Engineer: The target is a DUF2577 domain-containing protein from Bacillaceae, possibly a single domain of it: MSRLEGNGASRFIQLMQQHGHNKDIDIIVGTITAAPPDIKLRLPGDNFDLDKDDVIVADKVAQELAEGDAVIVLIANNEQQYYIIDKAVTY

The starting binder is a nanobody, numbered sequentially along its chain: DVQLQESGGGSVQAGGSLTLSCTASGLSISNINMGWYRQAPGKERELIATIRKSGKTNYKDSVQGRFIITRDNTGDNTKSTVTLQMNRLKPEDTAVYYCNTNPDVPELGTWGQGTRVTVSS

This is the structural model for those sequences.
């Protein structure tokens, strides 16, 4: 039986379950290319960096972001809005 | 049910100009981010210009100053158009040009069929 880590991880999984069958929301890992407040975010592929006009950052992670950090991004496709919800690590 | 149609391609001498248009059916493109891509023979498709829903634009260095992306949302909302004005064309601009409805994550967007541009020396 899998166990979720912390309150943030549990809420993230609940959001995925609510929207996992819905093409209006996607999840991707991106890279911080400039730290807040003039934040820049690179998504995988050939694209331009997203900037502060394109992204909303979860308050608790905003002061922890640095250039080079991997981040979990929710994409609201219909609004073309990007939410950085936490840093990402791979074990 | 969403379809994009690119138009305006053709053959032109180096130094000339062309205007490409992108229109959509089944989706309003008046308030979304849009991108122009191109694929030269033997090359990968590359993003060359974007227009954000805010109106801000971005360009790849190779076309900066020569290409202008615009959106016409005036008048009838059902006929919104995204255009790419291409000036001072060079032979290396020869490619098939595509518009896409999500230049940030193109896999989530819709592609058109493309319009061919050929620039002769």
């Amino acid at each position: 039986m899998s166990r979720l880590e912390g309150n943030g991880a549990s809420r993230f999984i609940q959001l995925m379950q609510q929207h996992g069958h819905n093409k209006d929301i996607d999840i991707i890992v991106g890279t911080i290319t400039a730290a807040p407040p003039d934040i820049k975010l690179r998504l995988p592929g050939d694209n331009f960096d997203l900037d502060k006009d394109d992204v909303i950052v979860a308050d608790k992670v905003a002061q922890e972001l640095a250039e080079g950090d991997a981040v979990i991004v929710l994409i609201a496709n219909n609004e073309q809005q990007y939410y950085i919800i936490d840093k990402a690590v791979t074990y | 049910d969403v379809q994009l149609q690119e138009s305006g391609g053709g053959s032109v001498q180096a130094g000339g100009s062309l205007t490409l248009s992108c229109t959509a059916s089944g989706l309003s493109i008046s308030n979304i981010n849009m991108g122009w891509y191109r694929q030269a023979p033997g090359k990968e498709r590359e993003l060359i210009a974007t227009i954000r829903k805010s109106g801000k634009t971005n360009y790849k260095d190779s076309v900066q100053g020569r290409f202008i992306i615009t959106r016409d949302n005036t008048g009838d909302n059902t006929k919104s158009t995204v255009t790419l004005q291409m000036n001072r064309l060079k032979p290396e601009d020869t490619a098939v040009y595509y518009c896409n409805t999500n230049p940030d994550v193109p896999e989530l967007g819709t592609w058109g069929q493309g319009t061919r541009v050929t620039v002769s020396s």

Where does it sit?

Analyst: On an acidic surface, mostly loops and strands. The binder's CDR1 meets target Gln80, CDR2 faces Phe48 and the cluster of Asp51, Asp53 and Asp54, and CDR3 reaches Tyr82 and Asp26. All structures and outcomes here are computed predictions, untested by experiment.

Engineer: Taking that design as the baseline, is Leu108Tyr in CDR3 deleterious?

Analyst: Yes, it is predicted to be. Leucine rests against target Asp26, whereas the tyrosine variant has no reliable pose, leaving the cause unclear.

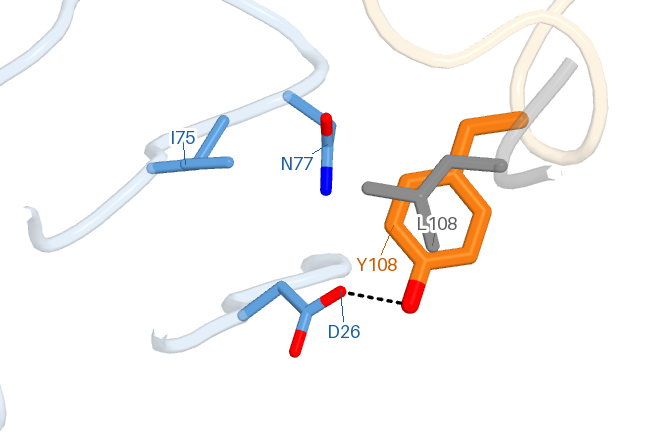
Leu108Tyr, with the old side chain gray, the new one orange, and target Asp26, Ile75 and Asn77 blue. In every panel, a dashed line is a polar contact in that particular model; the discussion ignores those that don't recur across predictions.

Engineer: Does Asn33Pro with Asn102Met and Leu108Gln retain, exceed or fall short of baseline binding?

Analyst: It falls far short in the prediction, with no dependable pose. In the baseline, CDR1's Asn33 hydrogen-bonds to target Gln80, while CDR3's Asn102 grazes Gln80 and Tyr82 and its Leu108 meets Asp26. Proline may disturb the backbone bonding, but its effect isn't isolated.

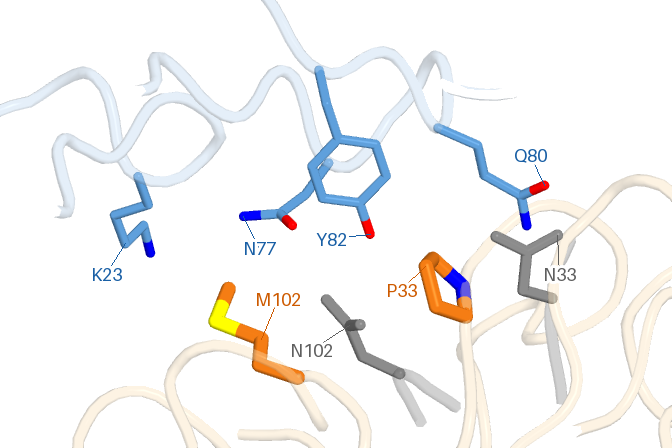
Asn33Pro and Asn102Met near target Asn77, Gln80 and Tyr82.

Engineer: Tag Ile32Arg in CDR1: better, worse or tie.

Analyst: Better, by a large predicted margin, and it becomes the baseline. Both side chains lie against target Gln80, and binder Asn33 loses a hydrogen bond there, so contacts don't explain the gain. Positive charge may suit this acidic target.

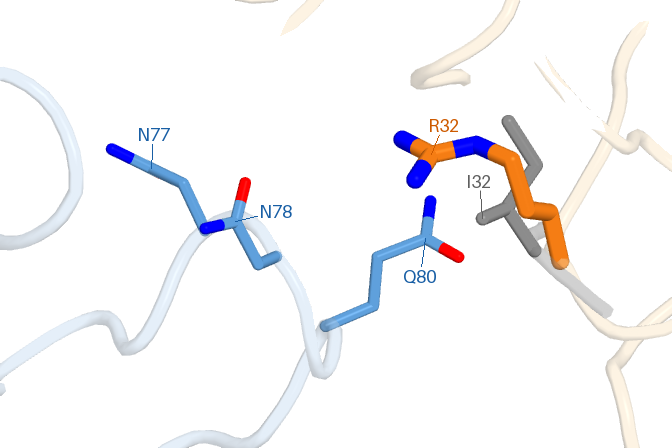
Ile32Arg near target Asn77, Asn78 and Gln80.

Engineer: Following Thr50Leu and Arg52Met in CDR2, how does the binder compare?

Analyst: It is predicted to bind far worse and cannot be placed reliably. The threonine sits against target Phe48, and the arginine forms a salt bridge with Asp54. Uncharged methionine cannot replace that bridge, though either swap could be responsible.

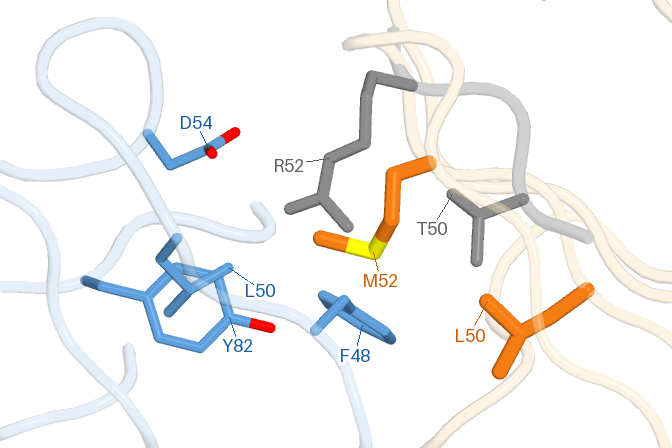
Thr50Leu and Arg52Met near target Phe48 and Asp54.

Engineer: Does Lys53Tyr, also in CDR2, bind less or more avidly?

Analyst: Far less avidly, as modelled. Lysine hydrogen-bonds to the backbone of target Glu79, while the variant's pose is uncertain. A flexible, positive side chain probably fits here better than a ring.

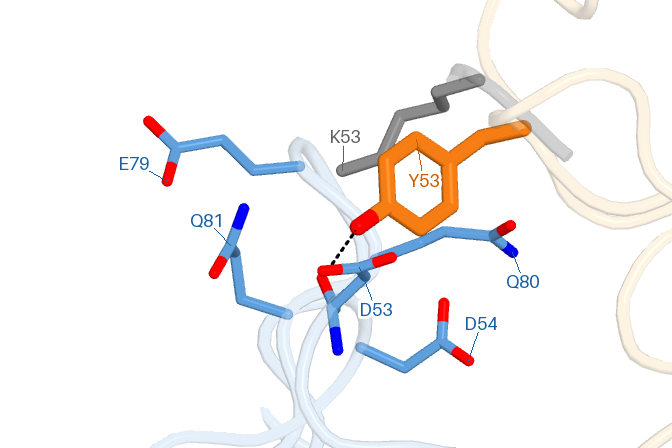
Lys53Tyr near target Glu79, Gln80 and Gln81.

Engineer: Are Thr101Ser and Asp104Asn in CDR3 deleterious together?

Analyst: No, they are predicted to be advantageous, and both join the baseline. Position 101 keeps its backbone hydrogen bond to target Gln80. Position 104 stays against target Tyr82 but trades its bond there, and its Leu50 contact, for hydrogen bonds to Asn47. Binder Arg52 gains a salt bridge to target Asp51, and binder Lys56 settles against that aspartate. Shedding negative charge plausibly helps, though neither swap is isolated.

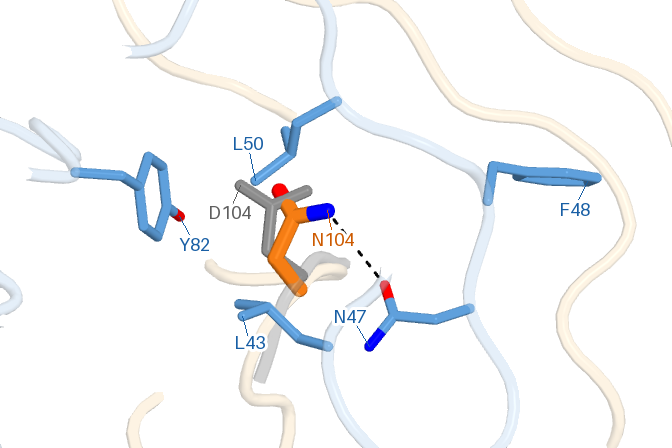
Asp104Asn near target Asn47, Leu50 and Tyr82.

Engineer: Does Arg52Tyr with Lys56Ser and Asn104Phe retain, exceed or fall short of that binding?

Analyst: Its computed binding falls far short, without a trustworthy pose. The swaps remove CDR2 charges that pair with target Asp51, Asp53 and Asp54, plus the CDR3 amide that bonds to Asn47. Any of those losses could matter.

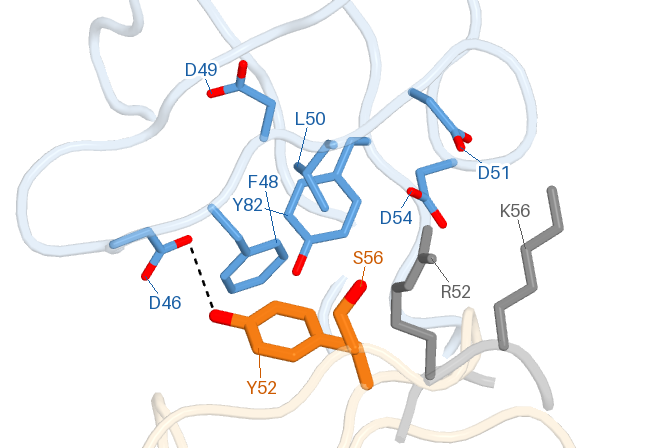
Arg52Tyr and Lys56Ser near target Phe48, Asp51 and Asp54.

Engineer: Better, worse or tie for Lys53His with Ser54Tyr in CDR2?

Analyst: Worse, by prediction. Tyrosine hydrogen-bonds to target Asp54, where serine only brushes Asp53, but histidine loses lysine's bonds to the Glu79 and Gln80 backbone. Target Asp51 also loses its bridge to binder Arg52 and its packing with Lys56. The new bond apparently cannot compensate.

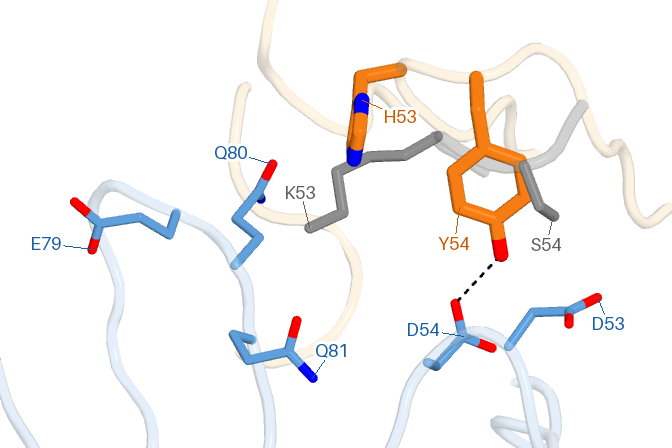
Lys53His and Ser54Tyr near target Asp54, Glu79 and Gln80.

Engineer: After Arg32Leu, Asn33Thr and Arg52His, how does binding compare?

Analyst: It is expected to be far worse. Both CDR1 positions still contact target Gln80, but histidine offers only a hydrogen bond and packing at Asp54, replacing salt bridges to Asp51 and Asp54. Binder Lys56 loses packing against Asp51, and binder Asn104 loses an Asn47 bond and its Tyr82 contact. Removing both positive charges may be the cost.

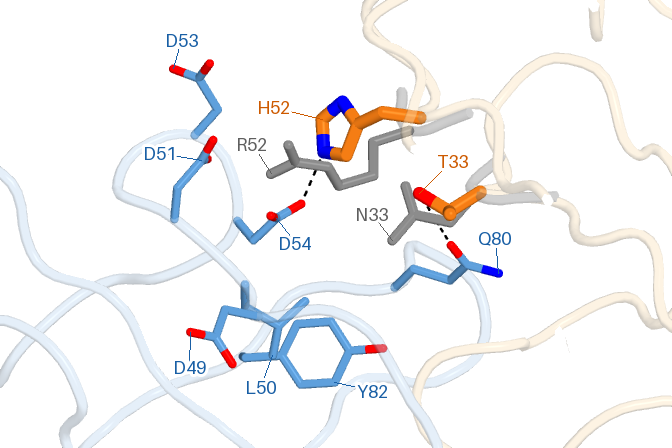
Arg52His and Asn33Thr near target Asp51, Asp54 and Gln80.

Engineer: Does the variant with Ile29Val, Asn58Ser and Leu108Tyr bind less or more avidly?

Analyst: More avidly in the prediction, and all three enter the baseline. Where leucine now only skims target Asp26 and Asn77, tyrosine nestles against Lys23, Asp24, Asn77 and Asn78, hydrogen-bonding to Asp24 and Asn78. Binder Asn102 gains a bond to Gln80. Position 58 in CDR2 stays against target Phe48, and position 29 in CDR1 still makes no lasting contact. A hydroxyl-bearing ring seems suited to this polar patch, yet Leu108Tyr alone hurts the starting design, so any benefit presumably depends on other swaps.

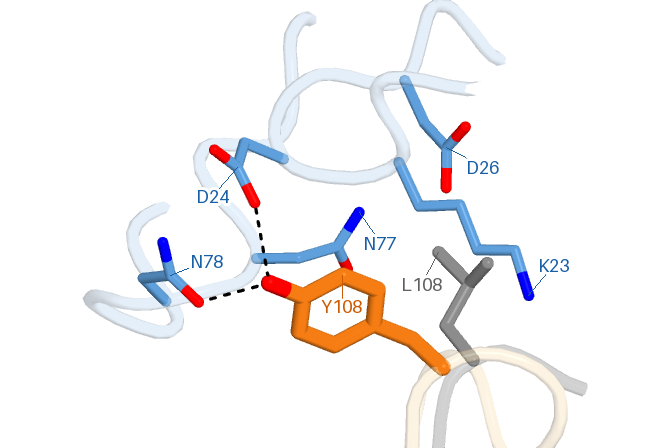
Leu108Tyr near target Lys23, Asp24, Asn77 and Asn78.

Engineer: Is Val105Thr in CDR3 deleterious?

Analyst: No, it is predicted to be about neutral, and valine stays. Valine lightly touches target Asp26, Ile75 and Asn77. Threonine hydrogen-bonds to Asn77, but binder Asn102 loses its own bond there, suggesting an even trade.

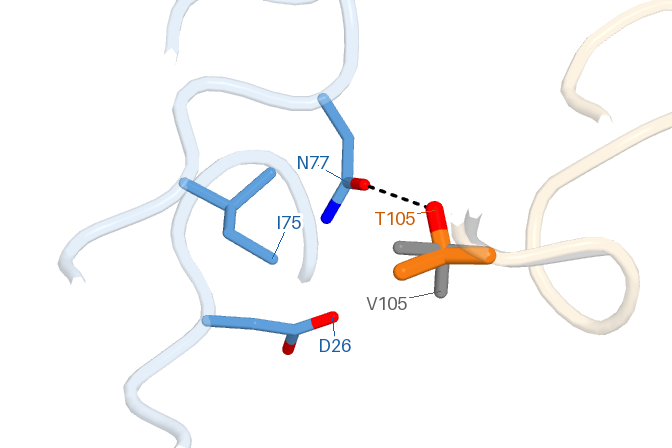
Val105Thr near target Asp26, Ile75 and Asn77.

Engineer: Does Arg52Ile with Ser58Asp and Tyr108Arg match, exceed or fall short of the baseline?

Analyst: It falls far short in modelled binding, and its placement is unresolved. It gives up the arginine bridging target Asp51 and Asp54 and the ring beside Asp24 and Asn78. It also puts an acid at the position facing Phe48, which may add to the damage.

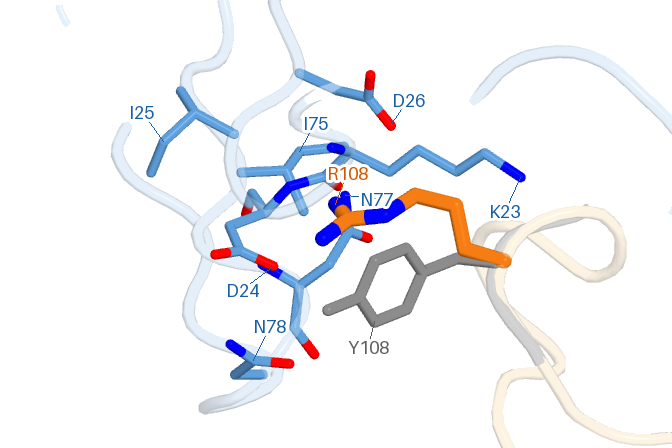
Tyr108Arg, laid onto the earlier design's pose, near target Asp24 and Asn78.

Engineer: Tag Asn104Ser with Tyr108Pro as better, worse or tie.

Analyst: Worse, with a large predicted drop. Serine bonds to target Asp46 instead of Asn47 and Tyr82, and proline keeps none of tyrosine's contacts. Framework Leu47 also lets go of target Asp46 and Asn47. New packing by binder Lys60, Val105 and Pro106, against Asn47, Ile75 and Asp26 respectively, seems insufficient.

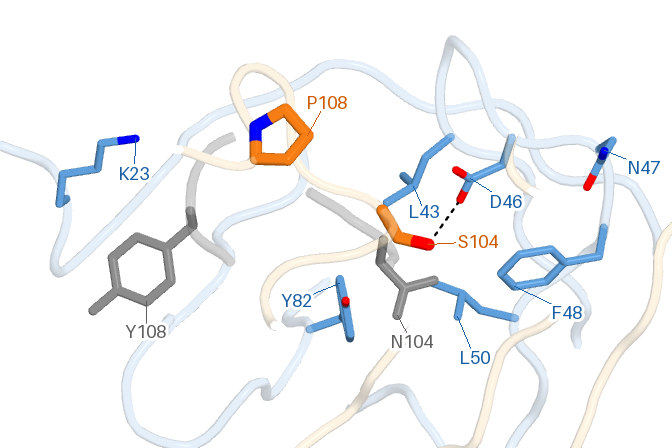
Asn104Ser and Tyr108Pro near target Lys23, Asp46, Asn47 and Tyr82.

Engineer: Following Arg32Gly, Thr50Ser and Lys56Ile, how does the binder fare?

Analyst: Predicted binding is far worse. Serine preserves the contact with target Phe48, but glycine hardly reaches Gln80, and isoleucine forfeits the salt bridges to Asp51 and Asp53. Binder Lys53 loses packing against Gln80, and binder Asn102 its bonds to Asn77 and Gln80, although Arg52 gains one to the target's Asp49 backbone. Lost charge is again a plausible cause.

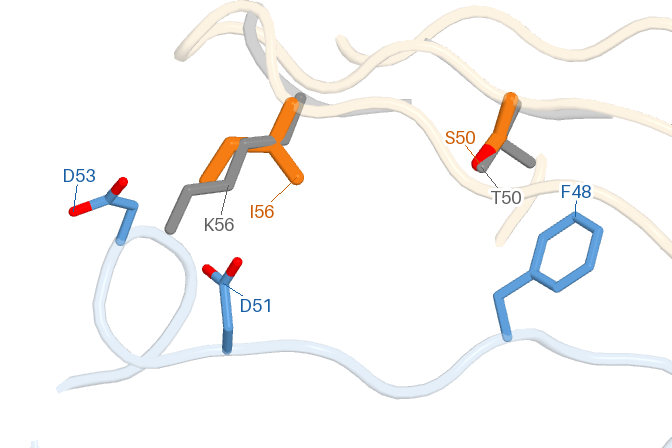
Lys56Ile and Thr50Ser near target Phe48, Asp51 and Asp53.

Engineer: With Ser54Asp, Ser58Thr and Pro103Val, is binding less or more avid?

Analyst: Far less avid, as computed, and no clear pose emerges. In the baseline, binder Ser54 grazes target Asp53, Ser58 meets Phe48, and CDR3's Pro103 skims Asp46, Asn47 and Gln80. Repulsion between aspartates or a loosened CDR3 might contribute.

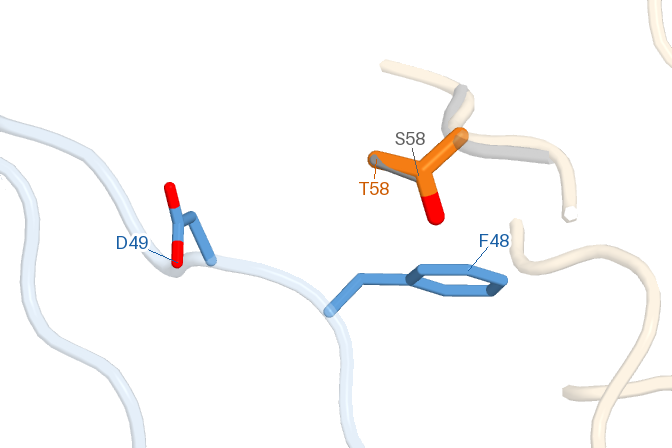
Ser58Thr, laid onto the earlier design's pose, near target Phe48 and Asp49.

Engineer: Is combining Arg32Gln, Lys53Phe and Tyr59Gly deleterious?

Analyst: Yes, severely so in the prediction, which yields no convincing pose. The baseline's arginine leans on target Gln80, its lysine bonds to the Glu79 and Gln80 backbone, and its CDR2 tyrosine just reaches Phe48. Phenylalanine's ring cannot form those bonds, though the blame may be shared.

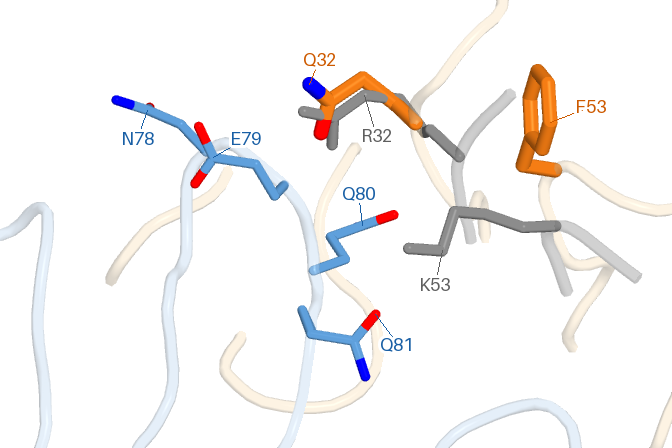
Lys53Phe and Arg32Gln, laid onto the earlier design's pose, near target Glu79 and Gln80.

Engineer: Which design is best overall?

Analyst: The one carrying Ile29Val, Ile32Arg, Asn58Ser, Thr101Ser, Asp104Asn and Leu108Tyr, with a confidently modelled interface and far better predicted binding than the start: DVQLQESGGGSVQAGGSLTLSCTASGLSVSNRNMGWYRQAPGKERELIATIRKSGKTSYKDSVQGRFIITRDNTGDNTKSTVTLQMNRLKPEDTAVYYCNSNPNVPEYGTWGQGTRVTVSS

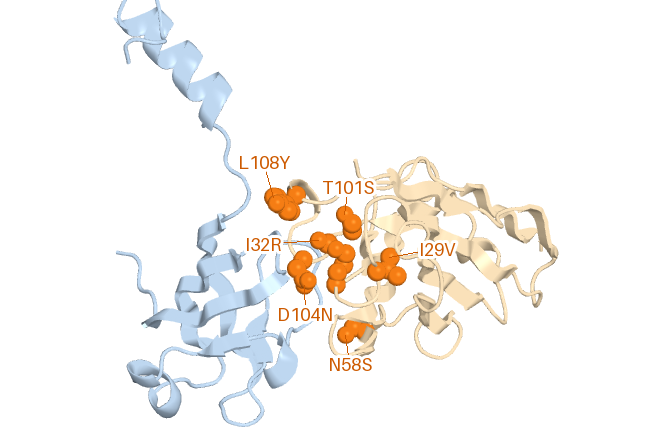
The final complex, with the target pale blue, the binder pale orange, and side chains that differ from the start as orange spheres.

Engineer: What does this target want from a binder?

Analyst: The predictions favor long, positive side chains: Arg52 and Lys56 against the target's aspartate cluster, Lys53 at its Glu79 and Gln80 backbone, and Arg32 beside its Gln80. Ile32Arg is the only swap shown to help alone.

They also favor polar partners: binder Asn33, Ser101 and Asn102 at target Gln80, and neutral Asn104 at target Asn47 and Tyr82. In this background, binder Tyr108 supplies a ring and hydrogen bonds at Asp24 and Asn78. Binder Leu47 and the small Thr50 and Ser58 cover target Phe48, while framework Lys60 pairs with Asp46.

They argue against stripping CDR2's positive charges or putting a ring at position 53. More tentatively, since those swaps come only in combinations, they disfavor new acids in CDR2 and prolines at positions 33 and 108.